# Substitutions in a nanobody against thiamine phosphate synthase

The target is thiamine phosphate synthase from Ruminococcus sp.

Target sequence: MKIDNKTLMLYAVTDRGCLQGISLEEAVEQAILGGVGVVQLREKNISEYELLKEAEKLLKVCHKYSVPLIINDDYEIALKCGADGVHVGIEDAPVSEIRQIAGKDFIIGATAKTV

Starting nanobody, numbered sequentially along the chain: EVQLVESGGGLVQAGDSLRLSCTASGRTISPVLMAWFRQAPGKEREFVSVIRMFDGSTDYADSVRGRFSISADSAKNTVYLQMNSLKPEDTAVYYCAVEFRYDRDSIRDRSFYKHWGQGTQVTVSS

Computed backbone of the complex, before any changes:
């Protein structure tokens, strides 16, 4: 899935600490209905299995509205679930291998890199 | 690059069993899907079975469902195909395929898989 550059995009990062009585899926859907055009899944202190299951649920919601889902840091989860991209904050992510696997439309965002 | 080593083919009689195996290597990132396809003489390469390495979920072509069983050893990047109640129409070259990303709608599609073994012959006589 590509980001459409003809439309102003609102970018949301998930924060489980801000949920009050609703599921993360419900919160993401409401954000999308409110105009969010890209969602990043960010979770801490959960197992890989739980993160993958959560990512699959959010992918279903996001893709219902043609919104890309980006996984924070964990490029293996992004590949395993078929997410639209990954945001890497660490220097040792194998960016060239990820690109080769996922193709030209896969989104790779980064905070900092060492050459 | 990616290397796939298949084994376990052979000549057997109808009703017999065989077990194929395939090991993937050559990448830092682990396999996400490992699949079996087969090609009989004069026919197109067709889907047989696939396993999702993460959770072990599987899918099968209708022609083999109930007779073939796919399994994996994720620690060894290895997939197995247990083929029971073999029939002459199962005669084919069996190919292992691997992909390093998931796409739910493409798991049966041979064009989705970029990495293939050289194949192992299975021959089932009457």
């Amino acid at each position: 899935m590509k980001i459409d550059n003809k439309t102003l995009m609102l970018y949301a990062v998930t924060d489980r600490g801000c949920l009050q009585g609703i599921s993360l899926e419900e919160a993401v859907e409401q954000a999308i209905l409110g105009g969010v055009g890209v969602v990043q899944l960010r979770e801490k202190n959960i197992s890989e299995y739980e993160l993958l299951k959560e990512a699959e649920k959010l992918l279903k919601v996001c893709h219902k509205y043609s919104v890309p889902l980006i996984i924070n840091d964990d490029y293996e989860i992004a590949l395993k679930c078929g997410a639209d991209g990954v945001h890497v904050g660490i220097e040792d992510a194998p960016v060239s291998e990820i690109r080769q696997i996922a193709g030209k439309d896969f989104i790779i965002g980064a905070t900092a890199k060492t050459v | 690059e990616v290397q796939l080593v298949e084994s376990g083919g052979g000549l057997v009689q109808a009703g017999d069993s065989l077990r194929l195996s395939c090991t993937a290597s050559g990448r830092t990132i682990s396999p996400v899907l490992m699949a079996w396809f087969r090609q009989a003489p004069g026919k197109e390469r067709e889907f047989v079975s696939v396993i999702r390495m993460f959770d072990g979920s599987t899918d099968y072509a209708d022609s083999v469902r109930g007779r073939f069983s796919i399994s994996a050893d994720s620690a060894k990047n290895t997939v197995y195909l247990q083929m029971n109640s073999l029939k002459p129409e199962d005669t084919a070259v069996y190919y292992c395929a691997v992909e390093f990303r998931y796409d739910r709608d493409s798991i049966r599609d041979r064009s989705f898989y970029k990495h293939w073994g050289q194949g192992t012959q299975v021959t089932v006589s009457s």

All structures and effects on binding described here come from computation, not from experiment.

## Position 27 in CDR1

Trial 1 makes p.Arg27Val, replacing a binder arginine that rests against target Glu97 and Ile101. The variant is predicted to be on par with the starting sequence, which remains the parent. Valine only grazes target Glu97, and a few contacts shift elsewhere, so the long, charged side chain seems dispensable.

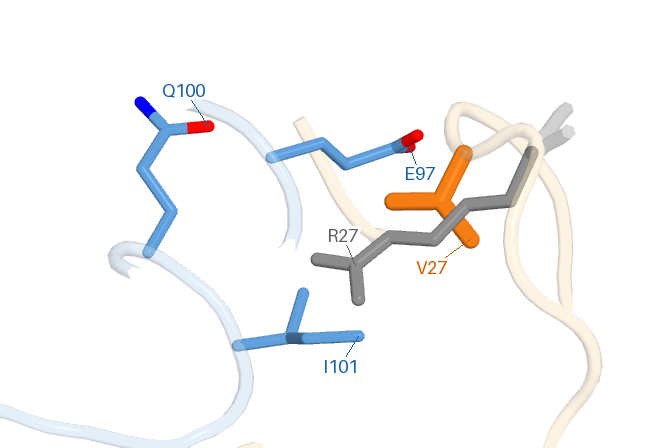
The p.Arg27Val site, with the old side chain in gray, the new one in orange, and target Glu97, Gln100 and Ile101 in blue. Here and below, any dashes link polar atoms that lie close in one sampled model; a bond that most other predictions lack is treated as absent in the text.

Trial 2 replaces the same arginine with p.Arg27Leu. Modelling suggests that this enhances recognition of the target, and it becomes part of the parent sequence. Leucine itself makes no lasting contact. Binder Thr28 loses its backbone hydrogen bond to target Glu97, binder Ile29 trades packing against target Leu79 and Glu97 for Glu76, and binder Phe54 reaches target Lys53. The benefit may come from a repositioned loop, though the contacts do not explain why leucine outdoes valine.

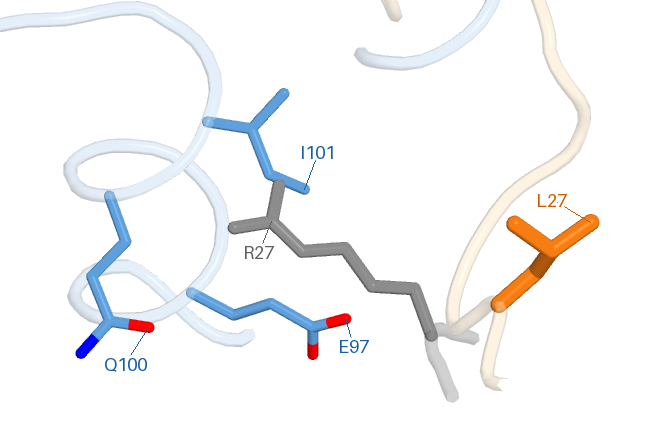
The p.Arg27Leu site with target Glu97, Gln100 and Ile101.

## The charged residues of CDR2 and position 100 in CDR3

Trial 3, p.Asp55Thr, changes a CDR2 aspartate that forms a salt bridge with target Lys53. Afterward, the binder is expected to bind much more loosely, and the parent sequence stands. The variant cannot be placed reliably on the target, so loss of the charge pair is only a plausible cause.

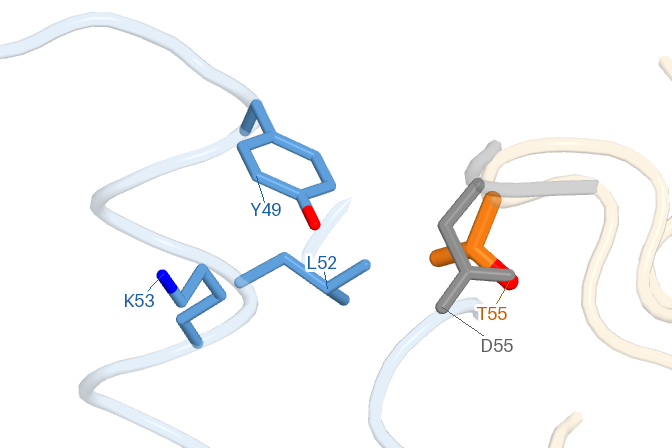
The p.Asp55Thr site with target Tyr49, Leu52 and Lys53.

Trial 4 is p.Arg52Leu. This CDR2 arginine makes a salt bridge with target Glu56 and a hydrogen bond to the backbone of target Lys80. Predicted affinity declines sharply, so arginine stays. No dependable binding geometry emerges, but leucine can supply neither polar interaction, which probably matters.

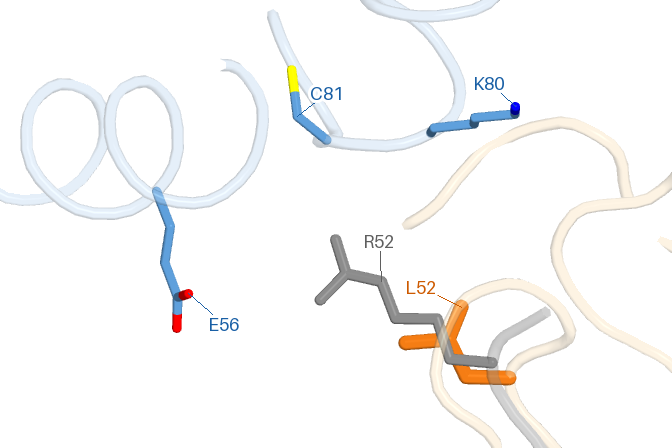
The p.Arg52Leu site with target Glu56, Lys80 and Cys81.

Trial 5, p.Phe100His, alters a CDR3 ring that just brushes target Leu79 and Ile101. The computed effect on binding is about nil, and phenylalanine is kept. Histidine still brushes target Leu79, which binder Arg101 now contacts too. Neither ring appears to contribute much.

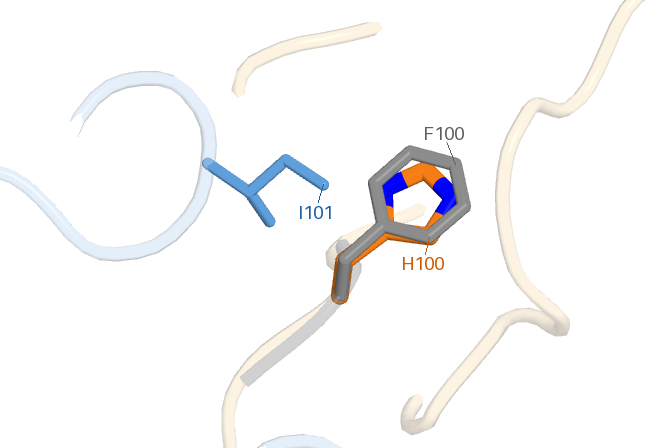
The p.Phe100His site with target Ile101.

Trial 6, p.Asp55Tyr, returns to the aspartate paired with target Lys53. In silico, affinity falls far below that of the parent sequence, which is retained. Tyrosine lies against target Glu56 and hydrogen-bonds to it. However, the salt bridge is gone, binder Phe54 leaves target Lys53, and binder Arg101 loses its hydrogen bond to the backbone of target Ala102. Taken with threonine, this suggests that a small acidic residue suits the site better than a neutral hydroxyl-bearing one.

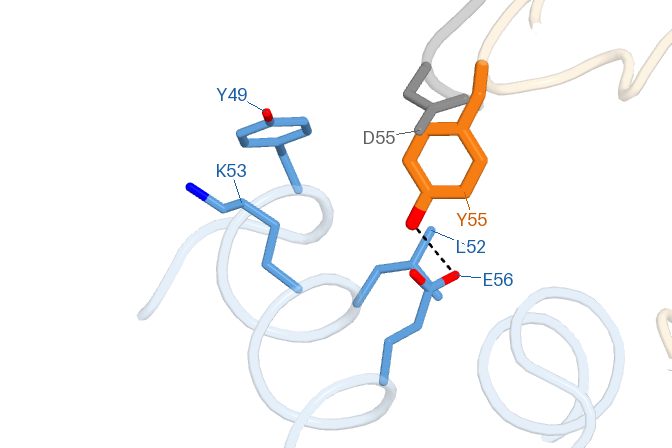
The p.Asp55Tyr site with target Tyr49, Leu52, Lys53 and Glu56.

## Binder Ile29 and Tyr102

Trial 7 makes p.Ile29Thr in CDR1, where isoleucine touches target Glu76 and Ile101. The variant is predicted to bind about as well as the parent sequence and is not carried forward. Threonine hydrogen-bonds to target Glu76, while binder Arg52 loses its bond to the target Lys80 backbone and sits near the like charge of target Lys53. The gain and losses may roughly cancel.

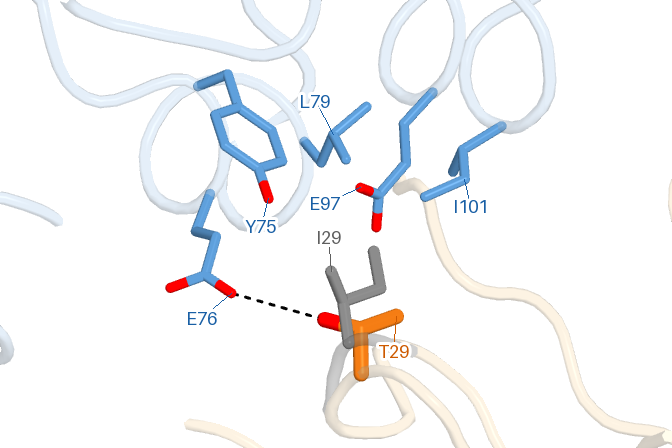
The p.Ile29Thr site with target Tyr75, Glu76, Leu79, Glu97 and Ile101.

Trial 8 combines p.Phe100Tyr/p.Tyr102Arg in CDR3. Binder Phe100 lightly touches target Leu79 and Ile101, while binder Tyr102 shares a backbone-to-backbone hydrogen bond with target Leu79 and lies against Cys81 and Gly82. Modelling suggests that the pair severely hinders recognition, and neither is kept. There is no trustworthy structure to inspect. A flexible, charged arginine may replace the tyrosine ring poorly, but either substitution could be responsible.

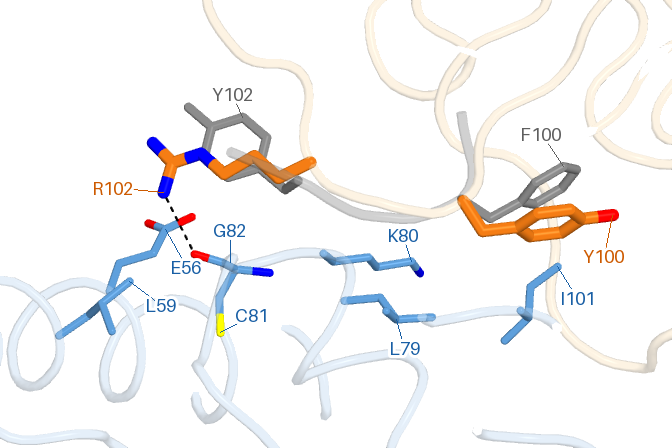
The p.Phe100Tyr/p.Tyr102Arg sites with target residues including Leu79, Cys81, Gly82 and Ile101.

Trial 9, p.Asp55Val/p.Tyr102Thr, changes both the partner of target Lys53 and the ring lying on target Cys81 and Gly82. With these substitutions, the binder is expected to bind far more loosely, so the parent sequence stands. The binding geometry is again uncertain. Since other replacements of binder Asp55 are very costly alone, this trial cannot establish the importance of the tyrosine.

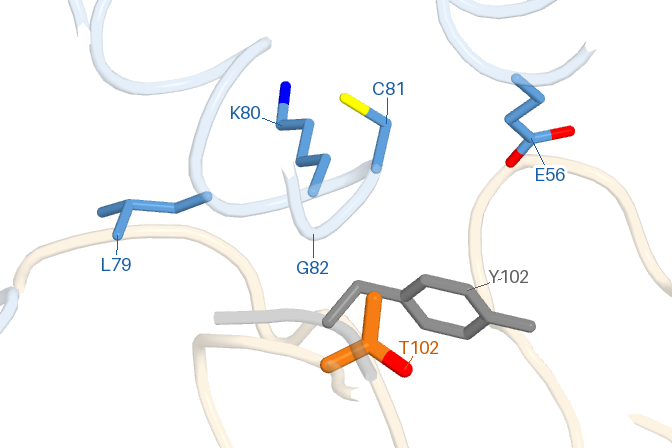
The p.Tyr102Thr site with target Glu56, Leu79, Lys80, Cys81 and Gly82.

## Position 54 in CDR2

Trial 10, p.Phe54Val, replaces a ring nestled against target Tyr49, Leu52 and Lys53. Predicted affinity declines, and phenylalanine stays. Valine reaches only target Leu52. The salt bridge from binder Asp55 to target Lys53 also disappears, as does the hydrogen bond from binder Arg101 to target Ala102. Valine is probably too short to cover this helical surface.

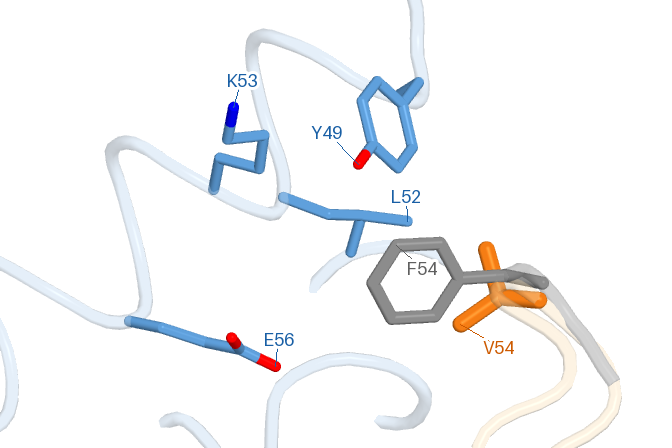
The p.Phe54Val site with target Tyr49, Leu52, Lys53 and Glu56.

Trial 11, p.Phe54Trp, replaces the same ring. The computed effect on binding is favorable, and tryptophan joins the parent sequence. It keeps the contacts with target Tyr49, Leu52 and Lys53 and extends to target Lys80, both packing against it and hydrogen-bonding to its backbone. Binder Arg52 gives up its own bond to that backbone, and binder Asp55 loses its salt bridge. The broader indole ring, with an NH donor that phenylalanine lacks, apparently more than compensates.

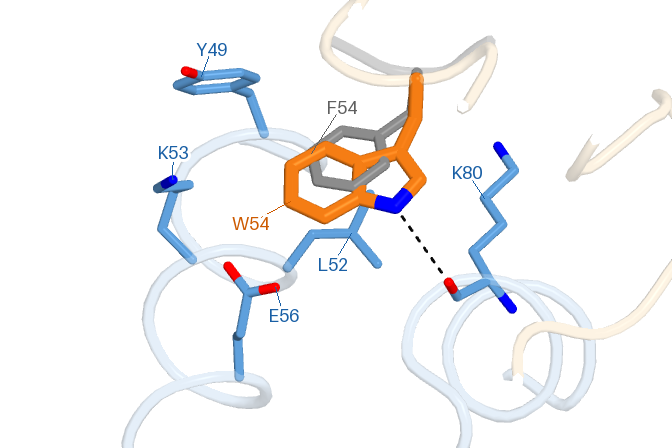
The p.Phe54Trp site with target Tyr49, Leu52, Lys53, Glu56 and Lys80.

## Contacts with target Glu76 and Glu56

Trial 12, p.Ile29Val, shortens a CDR1 side chain that now touches target Tyr75, Glu76 and Ile101. In silico, affinity is on par with the parent sequence, which keeps isoleucine. Valine loses target Glu76 but retains Tyr75 and Ile101, and that hydrophobic contact seems sufficient.

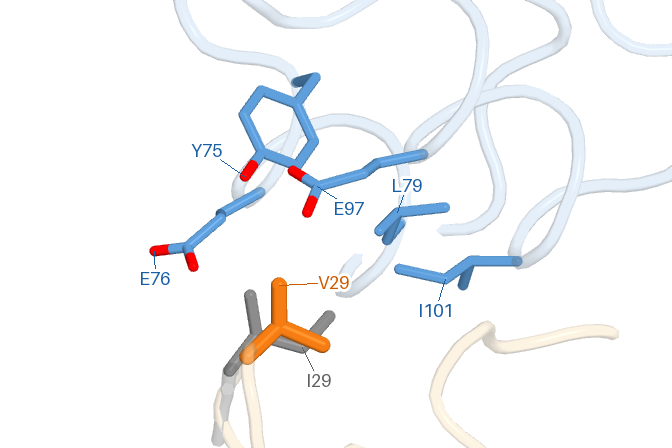
The p.Ile29Val site with target Tyr75, Glu76, Leu79, Glu97 and Ile101.

Trial 13 makes p.Arg52Lys at the salt bridge with target Glu56. The variant is predicted to be a much poorer binder than the parent sequence and is dropped. Lysine preserves the bridge, and binder Trp54 even gains contact with target Glu56, so the contacts do not explain the decline. Arginine's flat guanidinium group may engage the carboxylate in a way a single amino group cannot.

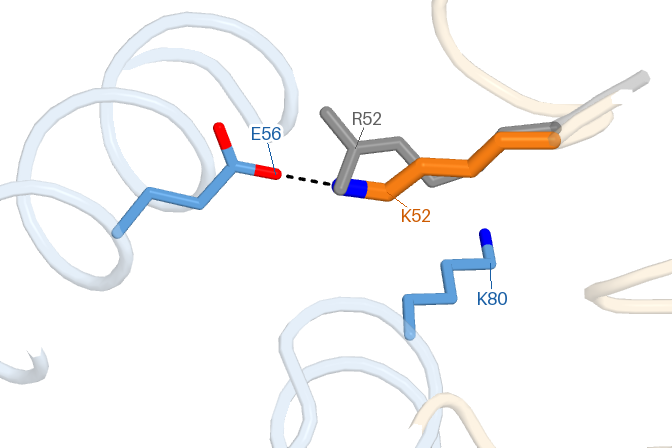
The p.Arg52Lys site with target Glu56 and Lys80.

Trial 14, p.Arg52His/p.Phe100Met, changes that arginine along with the ring skimming target Leu79 and Ile101. Modelling suggests that the pair greatly hinders recognition, and neither is kept. Methionine skims the same residues. Histidine makes no salt bridge and hydrogen-bonds to the target Lys80 backbone, while binder Trp54 loses its bond there. Earlier trials make the loss of arginine the likelier cause, although it is not isolated here.

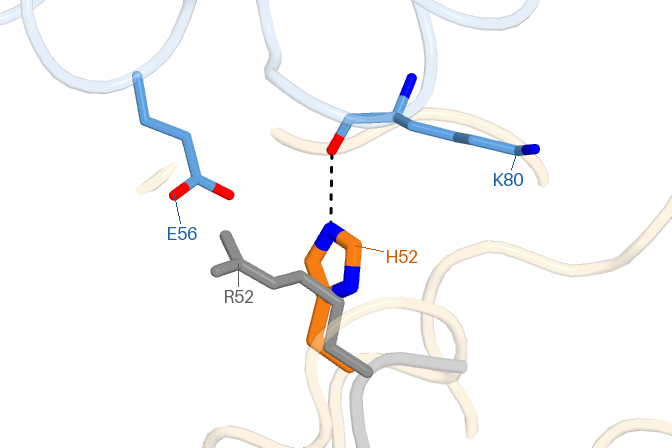
The p.Arg52His site with target Glu56 and Lys80.

## Around target Leu79, Lys80 and Ile101

Trial 15 is p.Phe100Leu/p.Arg101Lys in CDR3. Binder Phe100 has only glancing contact with target Leu79 and Ile101, while binder Arg101 leans on target Leu79 and hydrogen-bonds to the target Ala102 backbone. Afterward, the binder is expected to bind tighter, and both substitutions enter the parent sequence. Leucine settles against target Ile101, and lysine lies along target Leu79 and Ala102 without the hydrogen bond. A better aliphatic fit may be the reason, but the credit belongs to the pair.

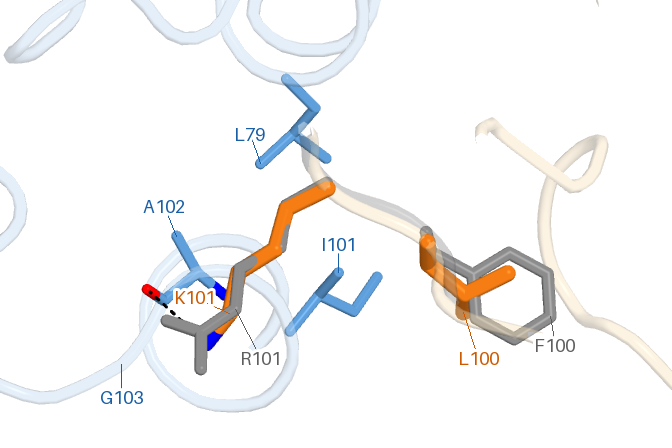
The p.Phe100Leu/p.Arg101Lys sites with target Leu79, Ile101, Ala102 and Gly103.

Trial 16, p.Leu100Tyr, replaces the leucine resting on target Ile101. Predicted affinity declines, so leucine stays. Tyrosine touches the same residue, so the contacts offer no clear explanation. Its larger, more polar ring may fit this nonpolar spot less well.

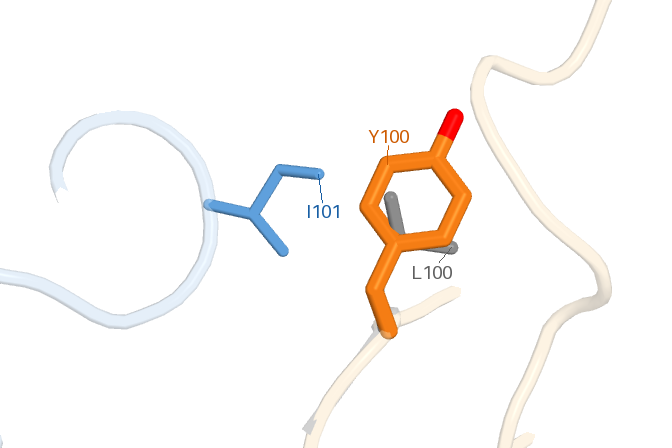
The p.Leu100Tyr site with target Ile101.

Trial 17 combines p.Val32Glu/p.Lys101Leu. Binder Val32 in CDR1 contacts target Lys80, and binder Lys101 contacts target Leu79 and Ala102. The computed effect on binding is strongly unfavorable, and neither is kept. No reliable complex emerges. Glutamate might be costly to bury even beside a lysine, or branched leucine might fit poorly, and the trial cannot separate the two.

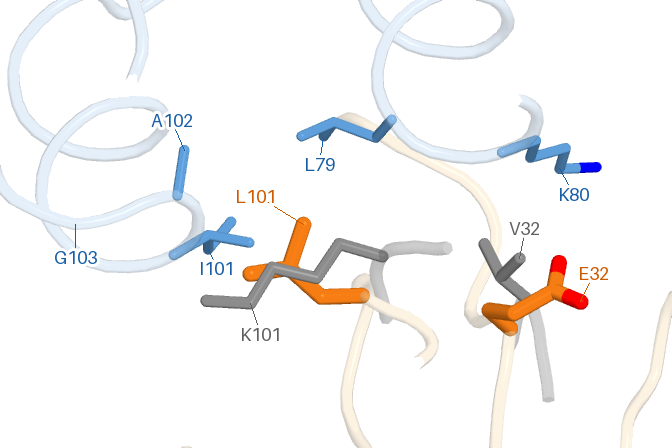
The p.Val32Glu/p.Lys101Leu sites with target Leu79, Lys80, Ile101, Ala102 and Gly103.

## The whole interface

The best design comes from trial 15 and carries p.Arg27Leu/p.Phe54Trp/p.Phe100Leu/p.Arg101Lys. It is predicted to bind far better than the starting nanobody, and its interface is modelled with confidence.

Final sequence: EVQLVESGGGLVQAGDSLRLSCTASGLTISPVLMAWFRQAPGKEREFVSVIRMWDGSTDYADSVRGRFSISADSAKNTVYLQMNSLKPEDTAVYYCAVELKYDRDSIRDRSFYKHWGQGTQVTVSS

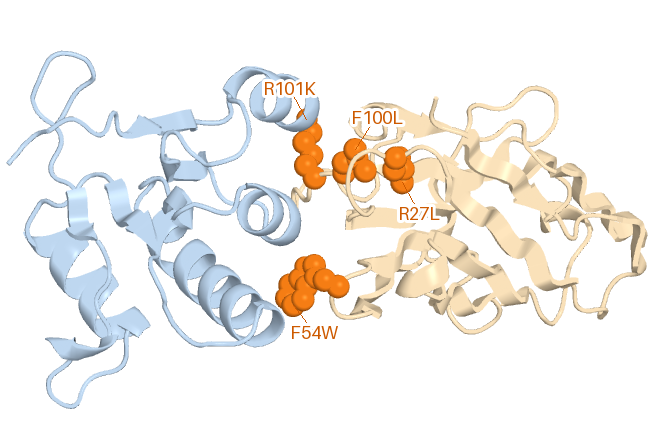
The final complex, with the target in pale blue, the binder in pale orange and the substituted side chains as orange spheres.

The predictions favor an interface anchored by CDR2. Binder position 52 calls for arginine opposite target Glu56, and position 54 for a large aromatic, with tryptophan spanning target Tyr49, Leu52, Lys53 and Lys80. Aspartate is favored at binder position 55, but all its tests precede Trp54. In the final model it has no salt bridge and sits near the like charge of target Glu56, so that preference may not carry over.

In CDR3, the predictions favor binder Leu100 and Lys101 together against target Leu79, Ile101 and Ala102. Binder Tyr102 and, in CDR1, Val32 are prudent to keep, though neither is tested alone. Elsewhere CDR1 is more tolerant: position 29 accepts isoleucine, valine or threonine, and leucine at 27 seems to help indirectly. On the binder, the models argue against a small residue at 54, tyrosine at 100 and replacing Arg52, even with lysine.